Scientist: A tryptophan, flanked by an arginine and a lysine, stands out in one helix of our target, a helix-turn-helix domain-containing protein from Roseivirga. The binder is an antibody Fv.

The target sequence is: MSKHNSNLNLQIIPEEQFNSRIDKIEGTLSELLEFVKHINKASVIPNMLTSDQVMEALNIKRWKFDQLIADGELEYIRKGRKIYVPEASIKQYFGIK

The starting Fv is: VH: QVQLVQSGAEVKKPGSSVKVSCKASGGDLLDVFISWVRQAPGQGLEWMGWILVVTGTTNYAQKFQGRVIITADESSNTAYMELNSLKSEDTAVYYCAKGAQPIYTRGRKHYIRALDIWGQGTMVTVSS VL: DIVLTQTPLSLPVSLGDQASISCRSSQSLLDSEGITWLHWYLQKPGQSPKLLIYKVSNRYSGVPDRFSGSGSGTDFTLKISRVEAEDLGVYFCSQIDETGAVTFGAGTKLELK

This is the structural model for those sequences.
Amino acid sequence: MSKHNSNLNLQIIPEEQFNSRIDKIEGTLSELLEFVKHINKASVIPNMLTSDQVMEALNIKRWKFDQLIADGELEYIRKGRKIYVPEASIKQYFGIK
Amino acid sequence: QVQLVQSGAEVKKPGSSVKVSCKASGGDLLDVFISWVRQAPGQGLEWMGWILVVTGTTNYAQKFQGRVIITADESSNTAYMELNSLKSEDTAVYYCAKGAQPIYTRGRKHYIRALDIWGQGTMVTVSS
Amino acid sequence: DIVLTQTPLSLPVSLGDQASISCRSSQSLLDSEGITWLHWYLQKPGQSPKLLIYKVSNRYSGVPDRFSGSGSGTDFTLKISRVEAEDLGVYFCSQIDETGAVTFGAGTKLELK
Repeated sequence: MSKHNSNLNLQIIPEEQFNSRIDKIEGTLSELLEFVKHINKASVIPNMLTSDQVMEALNIKRWKFDQLIADGELEYIRKGRKIYVPEASIKQYFGIK
Repeated sequence: QVQLVQSGAEVKKPGSSVKVSCKASGGDLLDVFISWVRQAPGQGLEWMGWILVVTGTTNYAQKFQGRVIITADESSNTAYMELNSLKSEDTAVYYCAKGAQPIYTRGRKHYIRALDIWGQGTMVTVSS
Repeated sequence: DIVLTQTPLSLPVSLGDQASISCRSSQSLLDSEGITWLHWYLQKPGQSPKLLIYKVSNRYSGVPDRFSGSGSGTDFTLKISRVEAEDLGVYFCSQIDETGAVTFGAGTKLELK
């Protein structure tokens, strides 16, 4: 159903610029995931993000999000025509436990 | 192992529309990009757009904005390209093509983002 | 839109010759992650295009080692060390940009003298 990926992409750009970008993404992701956890406590649905929430949290555009899905970097679950990305899949993509 | 089989040739009048189908076998289209690329007789390749089936996201070349509609039917494993307001300049072979899956080499994943599997092409002739 | 300019448009060869085809882009193809998504396709007469080289220099599955790709930034080259009859056809370079938009070069026809 879903595809997983490793962090191979992270090795190509200048290290300081790369690390700064990753730190910012991880901070934004942590904030969004805390917010989603708050919402999800009132629900039986696990900690899941919509595509728009993922794009906002990671500060990425649709093309990059679609690439992450197509490349198996992010897991997804389908409900009708919508997809949802488990929080754990995002943490795994960044190497966060 | 994936194969893409397209619908047959069509002859159309100017001002009409055409809808070409692209059916996959040997694998499903869910999480791959399907691009549509055309080639006028004796000319080069021209990208029209793509769809990512699982998200329904489309991206169209600016030249075709407003005239092209790319869709997919997951249950039949088929993508479609509809081109409206046909002109004689739209006479071409229309290809569908699938985005390549990543490969693994020495335990590392390598992304390709190229079109690895192409349909056989569908000739669309627009004449009065 | 990114424009890809191929030279020559026609390349007459004898079998066994070395062939070299150029693709020049209107702007750098190095993306924000340091990757260059430039690809080469071969379309043999009467056939659909086939992928030869992806990401500048990587041979796709089943492509003979007489094909090699090189280049960076705006200038890219496809080389065939010894042309065989099965190599005849039209070669296209292609790129995908950070919006997901795809463009092709106009093609280079590799044909017998």

Colleague: All structures and outcomes here come from computer prediction, with nothing measured in an assay. Numbering runs sequentially along each chain. H: and L: mark the binder's heavy and light chains, and unprefixed residues are the target's.

Scientist: The starting design is our incumbent, and it has no reliable pose to read contacts from. Were it to carry H:p.Pro102Lys in CDR-H3, how would it fare?

Colleague: Likely on par. Trading a rigid ring for a flexible, charged chain leaves the pose unsettled.

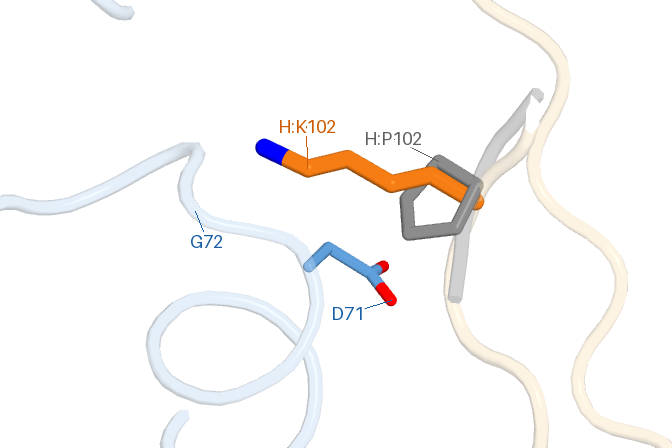
H:p.Pro102Lys near Asp71 and Gly72, with the old side chain gray, the new one orange and target residues blue. The close-ups each come from a single predicted structure, whose polar contacts are dashed; the text counts only contacts that most of the models share.

Scientist: Is L:p.Gly100Trp, in CDR-L3, a predicted improvement?

Colleague: No, a step backward. The loop may lack room for such bulk, but without a trustworthy pose that is a guess.

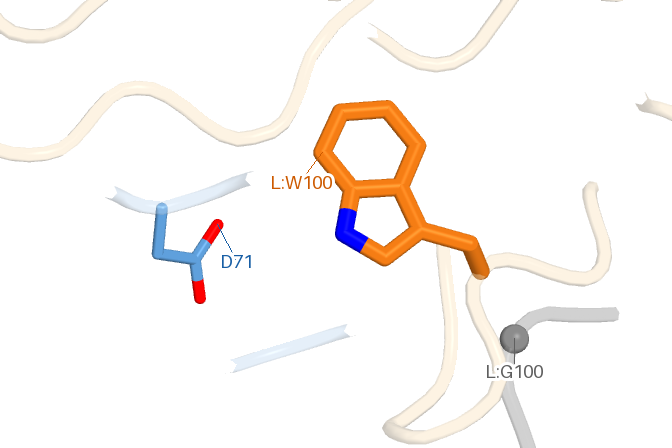
L:p.Gly100Trp with the target's Asp71.

Scientist: Would swapping the incumbent for H:p.Tyr111Asp, in CDR-H3, improve our hit?

Colleague: No, it's predicted to be a lateral change. An acid replaces an aromatic ring, and placement stays uncertain.

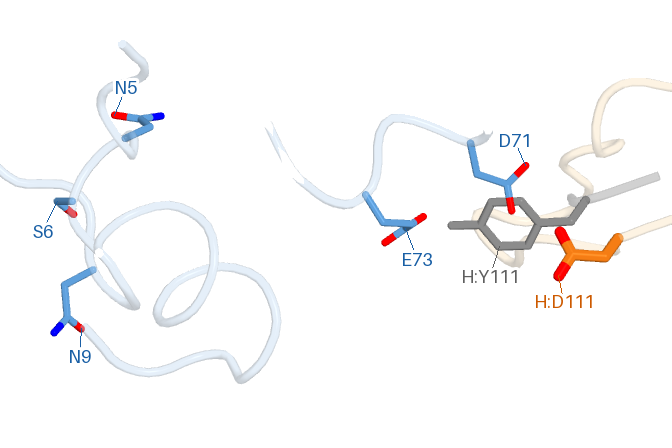
H:p.Tyr111Asp with target residues including Asp71 and Glu73.

Scientist: Does H:p.Tyr104Arg, in the same loop, bring about stronger binding?

Colleague: No, predicted binding roughly matches the incumbent's. The added positive charge finds no dependable partner.

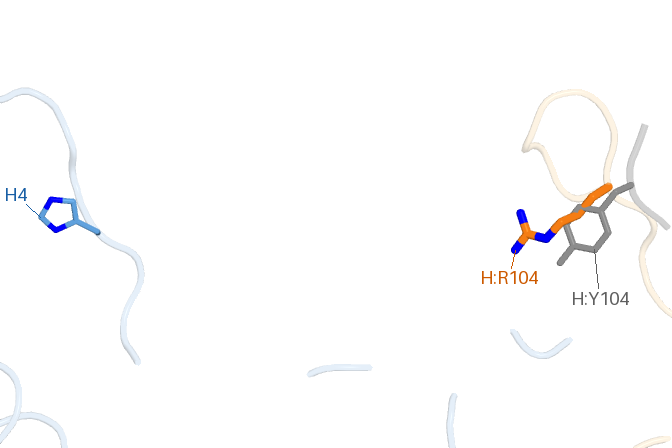
H:p.Tyr104Arg with the target's His4.

Scientist: Does H:p.His110Glu, also in CDR-H3, improve binding?

Colleague: No, it's computed to be roughly neutral, again with no settled pose.

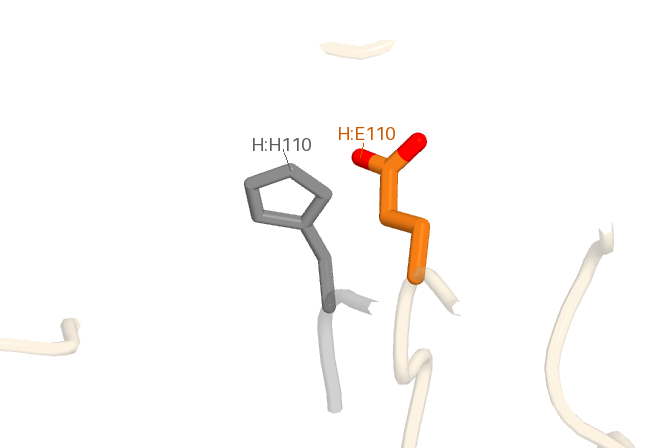
H:p.His110Glu, with no target residue near enough to draw.

Scientist: How would the binder fare with H:p.Leu52Ile in CDR-H2?

Colleague: Likely worse. Isoleucine branches closer to the backbone, which might disturb the loop, though there are no reliable contacts to explain it.

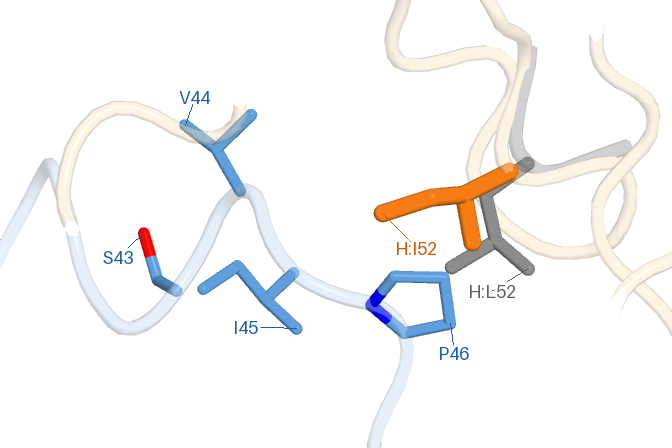
H:p.Leu52Ile with Ser43, Val44, Ile45 and Pro46.

Scientist: Is L:p.Gly34Ser, in CDR-L1, an improvement?

Colleague: No, it's predicted to be on par, and the pose remains unresolved. We still hold the starting design.

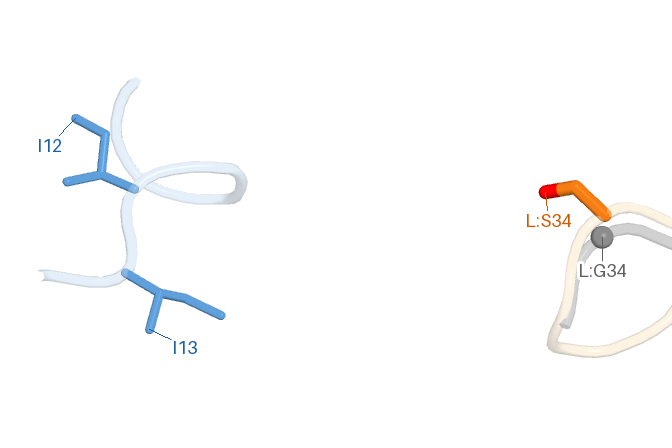
L:p.Gly34Ser with Ile12 and Ile13.

Scientist: Would swapping in H:p.Asp31Lys, a charge reversal in CDR-H1, improve our hit?

Colleague: Yes, a predicted improvement, and it becomes the incumbent. A credible pose appears, with H:Lys31 resting against Tyr76. This face of the target carries Asp66, Asp71 and Glu73, so removing an acid may ease the approach, while lysine's long hydrocarbon stem suits an aromatic neighbour.

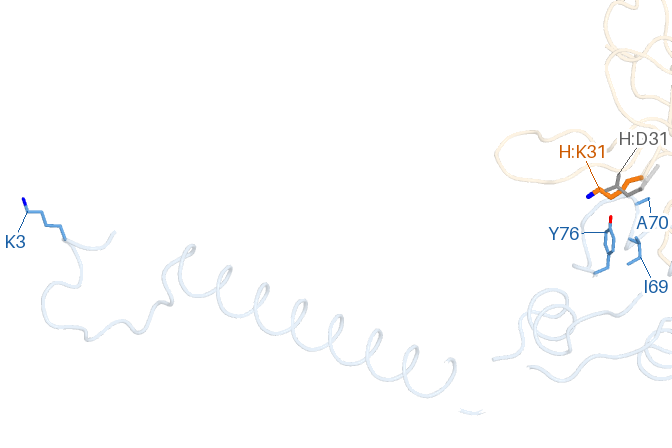
H:p.Asp31Lys with target residues including Ile69, Ala70 and Tyr76.

Scientist: Take H:p.Thr57Ser with H:p.Arg113Tyr. In CDR-H2, H:Thr57 touches Arg62 and Asp66 and hydrogen-bonds to the latter. In CDR-H3, H:Arg113 lies against Gln67 and hydrogen-bonds to it, close to Lys64. Does the pair bring about stronger binding?

Colleague: Yes, stronger binding is predicted, and both mutations carry forward. H:Ser57 keeps the Arg62 contact and the Asp66 hydrogen bond, though it no longer packs against Asp66. H:Tyr113 lies along Gln67 and Asp71, hydrogen-bonding to Asp71. Elsewhere, H:Thr55 reaches Ile69, while H:Phe33 leaves Gln67 and H:Pro102 eases off Asp71. Removing a positive charge beside Lys64 plausibly helps, but neither mutation can be credited alone.

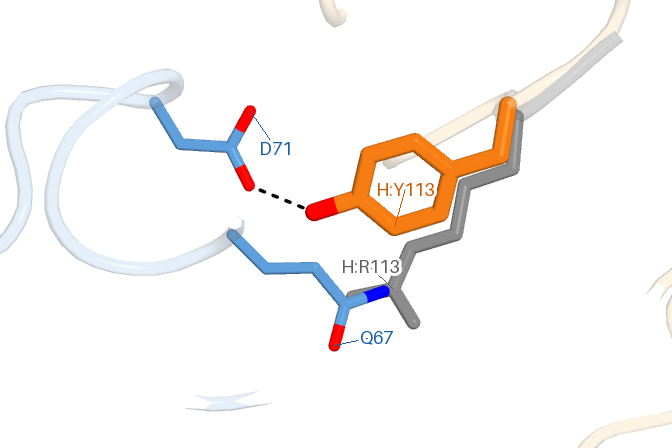
H:p.Arg113Tyr with Gln67 and Asp71.

Scientist: Consider H:p.Val53Pro with H:p.His110Asp. H:Val53, in CDR-H2, only grazes Arg78, and H:His110 has no lasting target contact. Does this improve binding?

Colleague: Yes, in the prediction, so both join the incumbent. H:Pro53 still just brushes Arg78, and H:Asp110 stays off the target. Some packing even disappears: H:Val54 with Arg78, H:Thr55 with Asp66, and H:Tyr111 with Glu73. The contacts don't explain the gain. Proline might stiffen the loop usefully, but the two effects aren't separated.

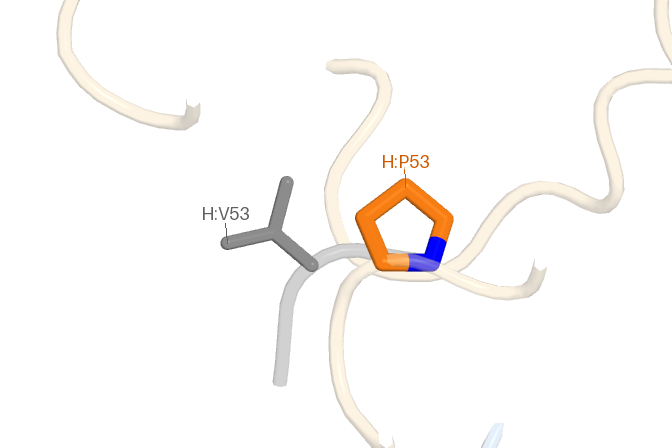
H:p.Val53Pro, with no target residue near enough to draw.

Scientist: L:Ile35, in CDR-L1, makes no consistent contact. How would the binder fare with L:p.Ile35Val?

Colleague: Likely on par, so isoleucine stays. Valine doesn't engage the target either, and one carbon fewer probably matters little there.

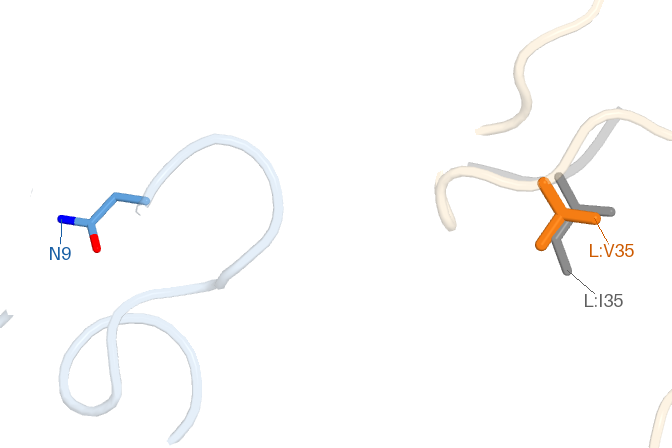
L:p.Ile35Val with the target's Asn9.

Scientist: H:Phe33, in CDR-H1, sits against Trp63 and Asp66, while L:Asp97, in CDR-L3, skims Trp63. Is H:p.Phe33Leu with L:p.Asp97Phe an improvement?

Colleague: No, a predicted step backward. H:Leu33 keeps Trp63 but loses Asp66, L:Phe97 finds no stable contact, and H:Lys31 shifts from Ala70 to Tyr76. A flat ring may cover this helix better than leucine does, although either mutation could be responsible.

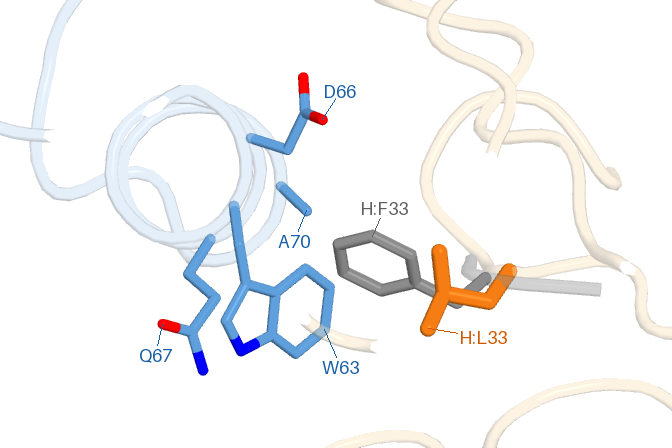
H:p.Phe33Leu with Trp63, Asp66, Gln67 and Ala70.

Scientist: H:Val54, in CDR-H2, nestles against Ile69 and Tyr76 and makes a backbone hydrogen bond to Arg78. Would swapping in H:p.Val54Leu improve our hit?

Colleague: No, it's a predicted setback. Leucine touches more of the target, namely Ile69, Tyr76, Arg78 and Ile83, but the backbone bond goes. H:Lys31 also loses Ala70, and H:Thr55 loses Ile69. I infer that the longer side chain props the loop away from its best seat.

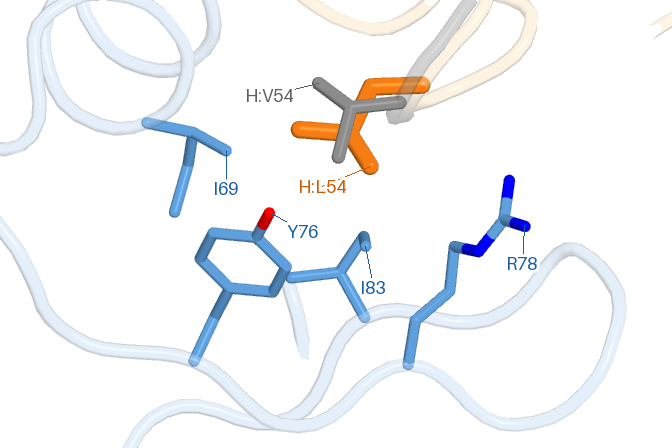
H:p.Val54Leu with Ile69, Tyr76, Arg78 and Ile83.

Scientist: H:Arg108, in CDR-H3, has no persistent contact. Does H:p.Arg108Asn bring about stronger binding?

Colleague: No, modelled binding about matches the incumbent's, and arginine stays. Asparagine has no steady partner either, so this charge seems to contribute little.

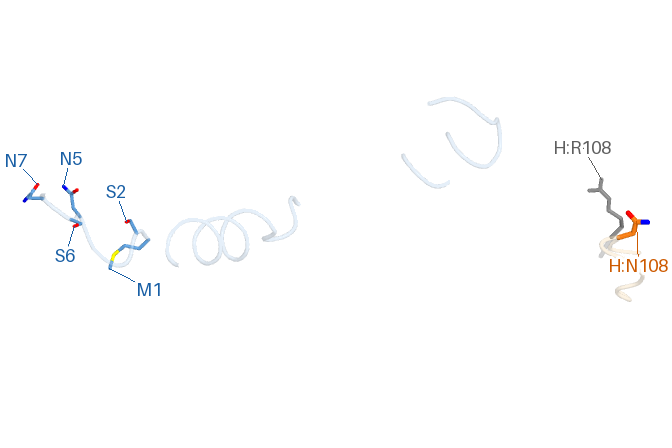
H:p.Arg108Asn with target residues including Asn5, Ser6 and Asn7.

Scientist: H:Trp50, in CDR-H2, packs against Trp63, which L:Gly100 only just reaches. Does H:p.Trp50Asp with L:p.Gly100Val improve binding?

Colleague: No, predicted binding is far worse, and the pose is no longer reliable. Replacing a broad ring with a small acid probably strips Trp63 of a partner and puts negative charge near Asp66. Valine may share the blame, since the earlier tryptophan at that glycine also fared worse.

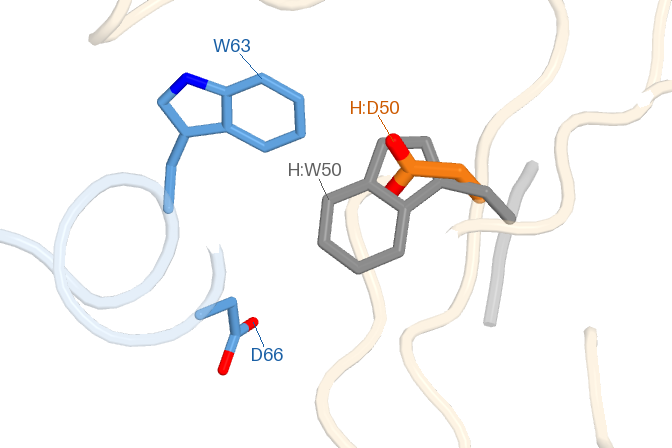
H:p.Trp50Asp with Trp63 and Asp66.

Scientist: H:Gly99, at the base of CDR-H3, has no regular contact with the target. How would the binder fare with H:p.Gly99Met?

Colleague: Likely better, and it becomes the incumbent. Methionine reaches Trp63, H:Phe33 gains Ala70, and H:Tyr113 adds a hydrogen bond to Gln67. A flexible, nonpolar chain plausibly fills space that glycine leaves beside the target's ring.

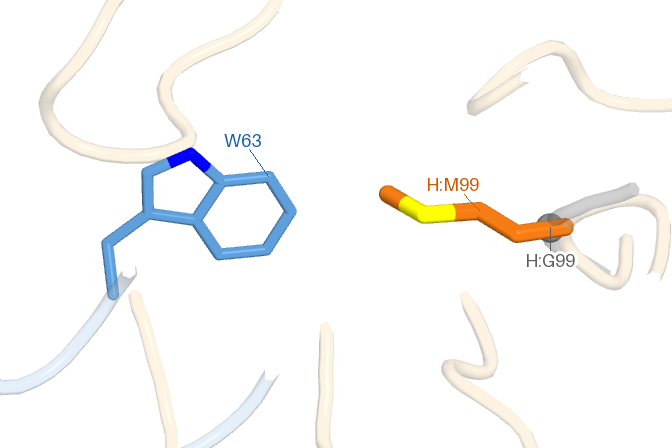
H:p.Gly99Met with the target's Trp63.

Scientist: H:Pro102 now makes only glancing contact with Asp71. Is H:p.Pro102Leu an improvement?

Colleague: Yes, a predicted improvement, and we keep it. H:Leu102 packs against Asp71 and Glu73 and makes a backbone hydrogen bond to Asp71. Meanwhile, H:Lys109 loses its bond to the Asp71 backbone, H:Tyr111 leaves Asp71, and H:Tyr113 loses its Gln67 bond. Replacing proline frees a backbone NH, which may explain the gain. Lysine frees it too and is neutral in the starting design, so the benefit may need leucine's shape or an already settled pose.

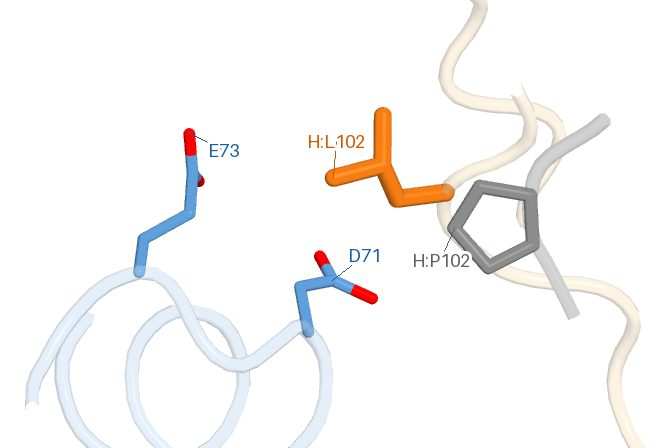
H:p.Pro102Leu with Asp71 and Glu73.

Scientist: Which design comes out best overall?

Colleague: This one, predicted to bind far better than the start, with a confidently modelled interface. It carries H:p.Asp31Lys, H:p.Val53Pro, H:p.Thr57Ser, H:p.Gly99Met, H:p.Pro102Leu, H:p.His110Asp and H:p.Arg113Tyr.

Its sequence is: VH: QVQLVQSGAEVKKPGSSVKVSCKASGGDLLKVFISWVRQAPGQGLEWMGWILPVTGSTNYAQKFQGRVIITADESSNTAYMELNSLKSEDTAVYYCAKMAQLIYTRGRKDYIYALDIWGQGTMVTVSS VL: DIVLTQTPLSLPVSLGDQASISCRSSQSLLDSEGITWLHWYLQKPGQSPKLLIYKVSNRYSGVPDRFSGSGSGTDFTLKISRVEAEDLGVYFCSQIDETGAVTFGAGTKLELK

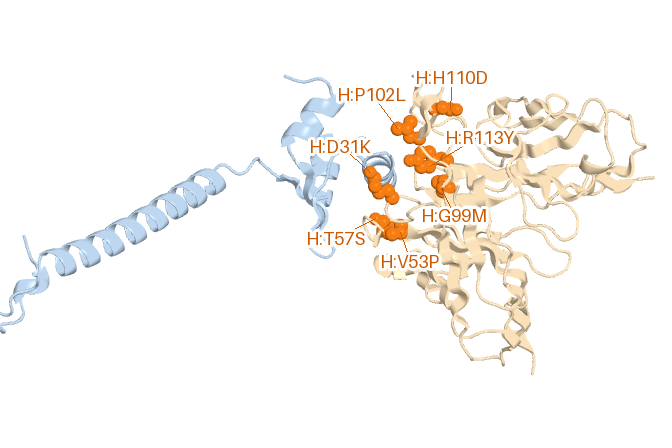
The whole final complex, with the target pale blue, the binder pale orange and side chains that differ from the start as orange spheres.

Scientist: So what does this target want from a binder?

Colleague: The predictions favor aromatic and nonpolar side chains around Trp63, supplied by H:Phe33, H:Trp50, H:Tyr113 and L:Ile96. Methionine at H:99 helps on introduction, although its Trp63 contact doesn't persist in the final model. Further along the helix, H:Leu52 covers Asp66 and Ala70, H:Lys31 touches Ala70, and a compact H:Val54 fits against Ile69 and Tyr76.

The target's acids are best met by hydrogen-bond donors: the hydroxyls of H:Thr55 and H:Ser57 for Asp66, H:Tyr113 and the H:Leu102 backbone for Asp71, and H:Tyr111 for Glu73. Salt bridges complete the modelled site, pairing H:Lys109 with Glu73, L:Glu33 with Lys64, and the framework's H:Glu74 with Arg78, though no design tests them directly.

The predictions argue against an acid at H:31, isoleucine at H:52 and a longer side chain at H:54. More tentatively, because the evidence comes from paired mutations or an uncertain pose, they disfavor positive charge beside Lys64, bulk at L:100, and giving up the aromatic rings that meet Trp63.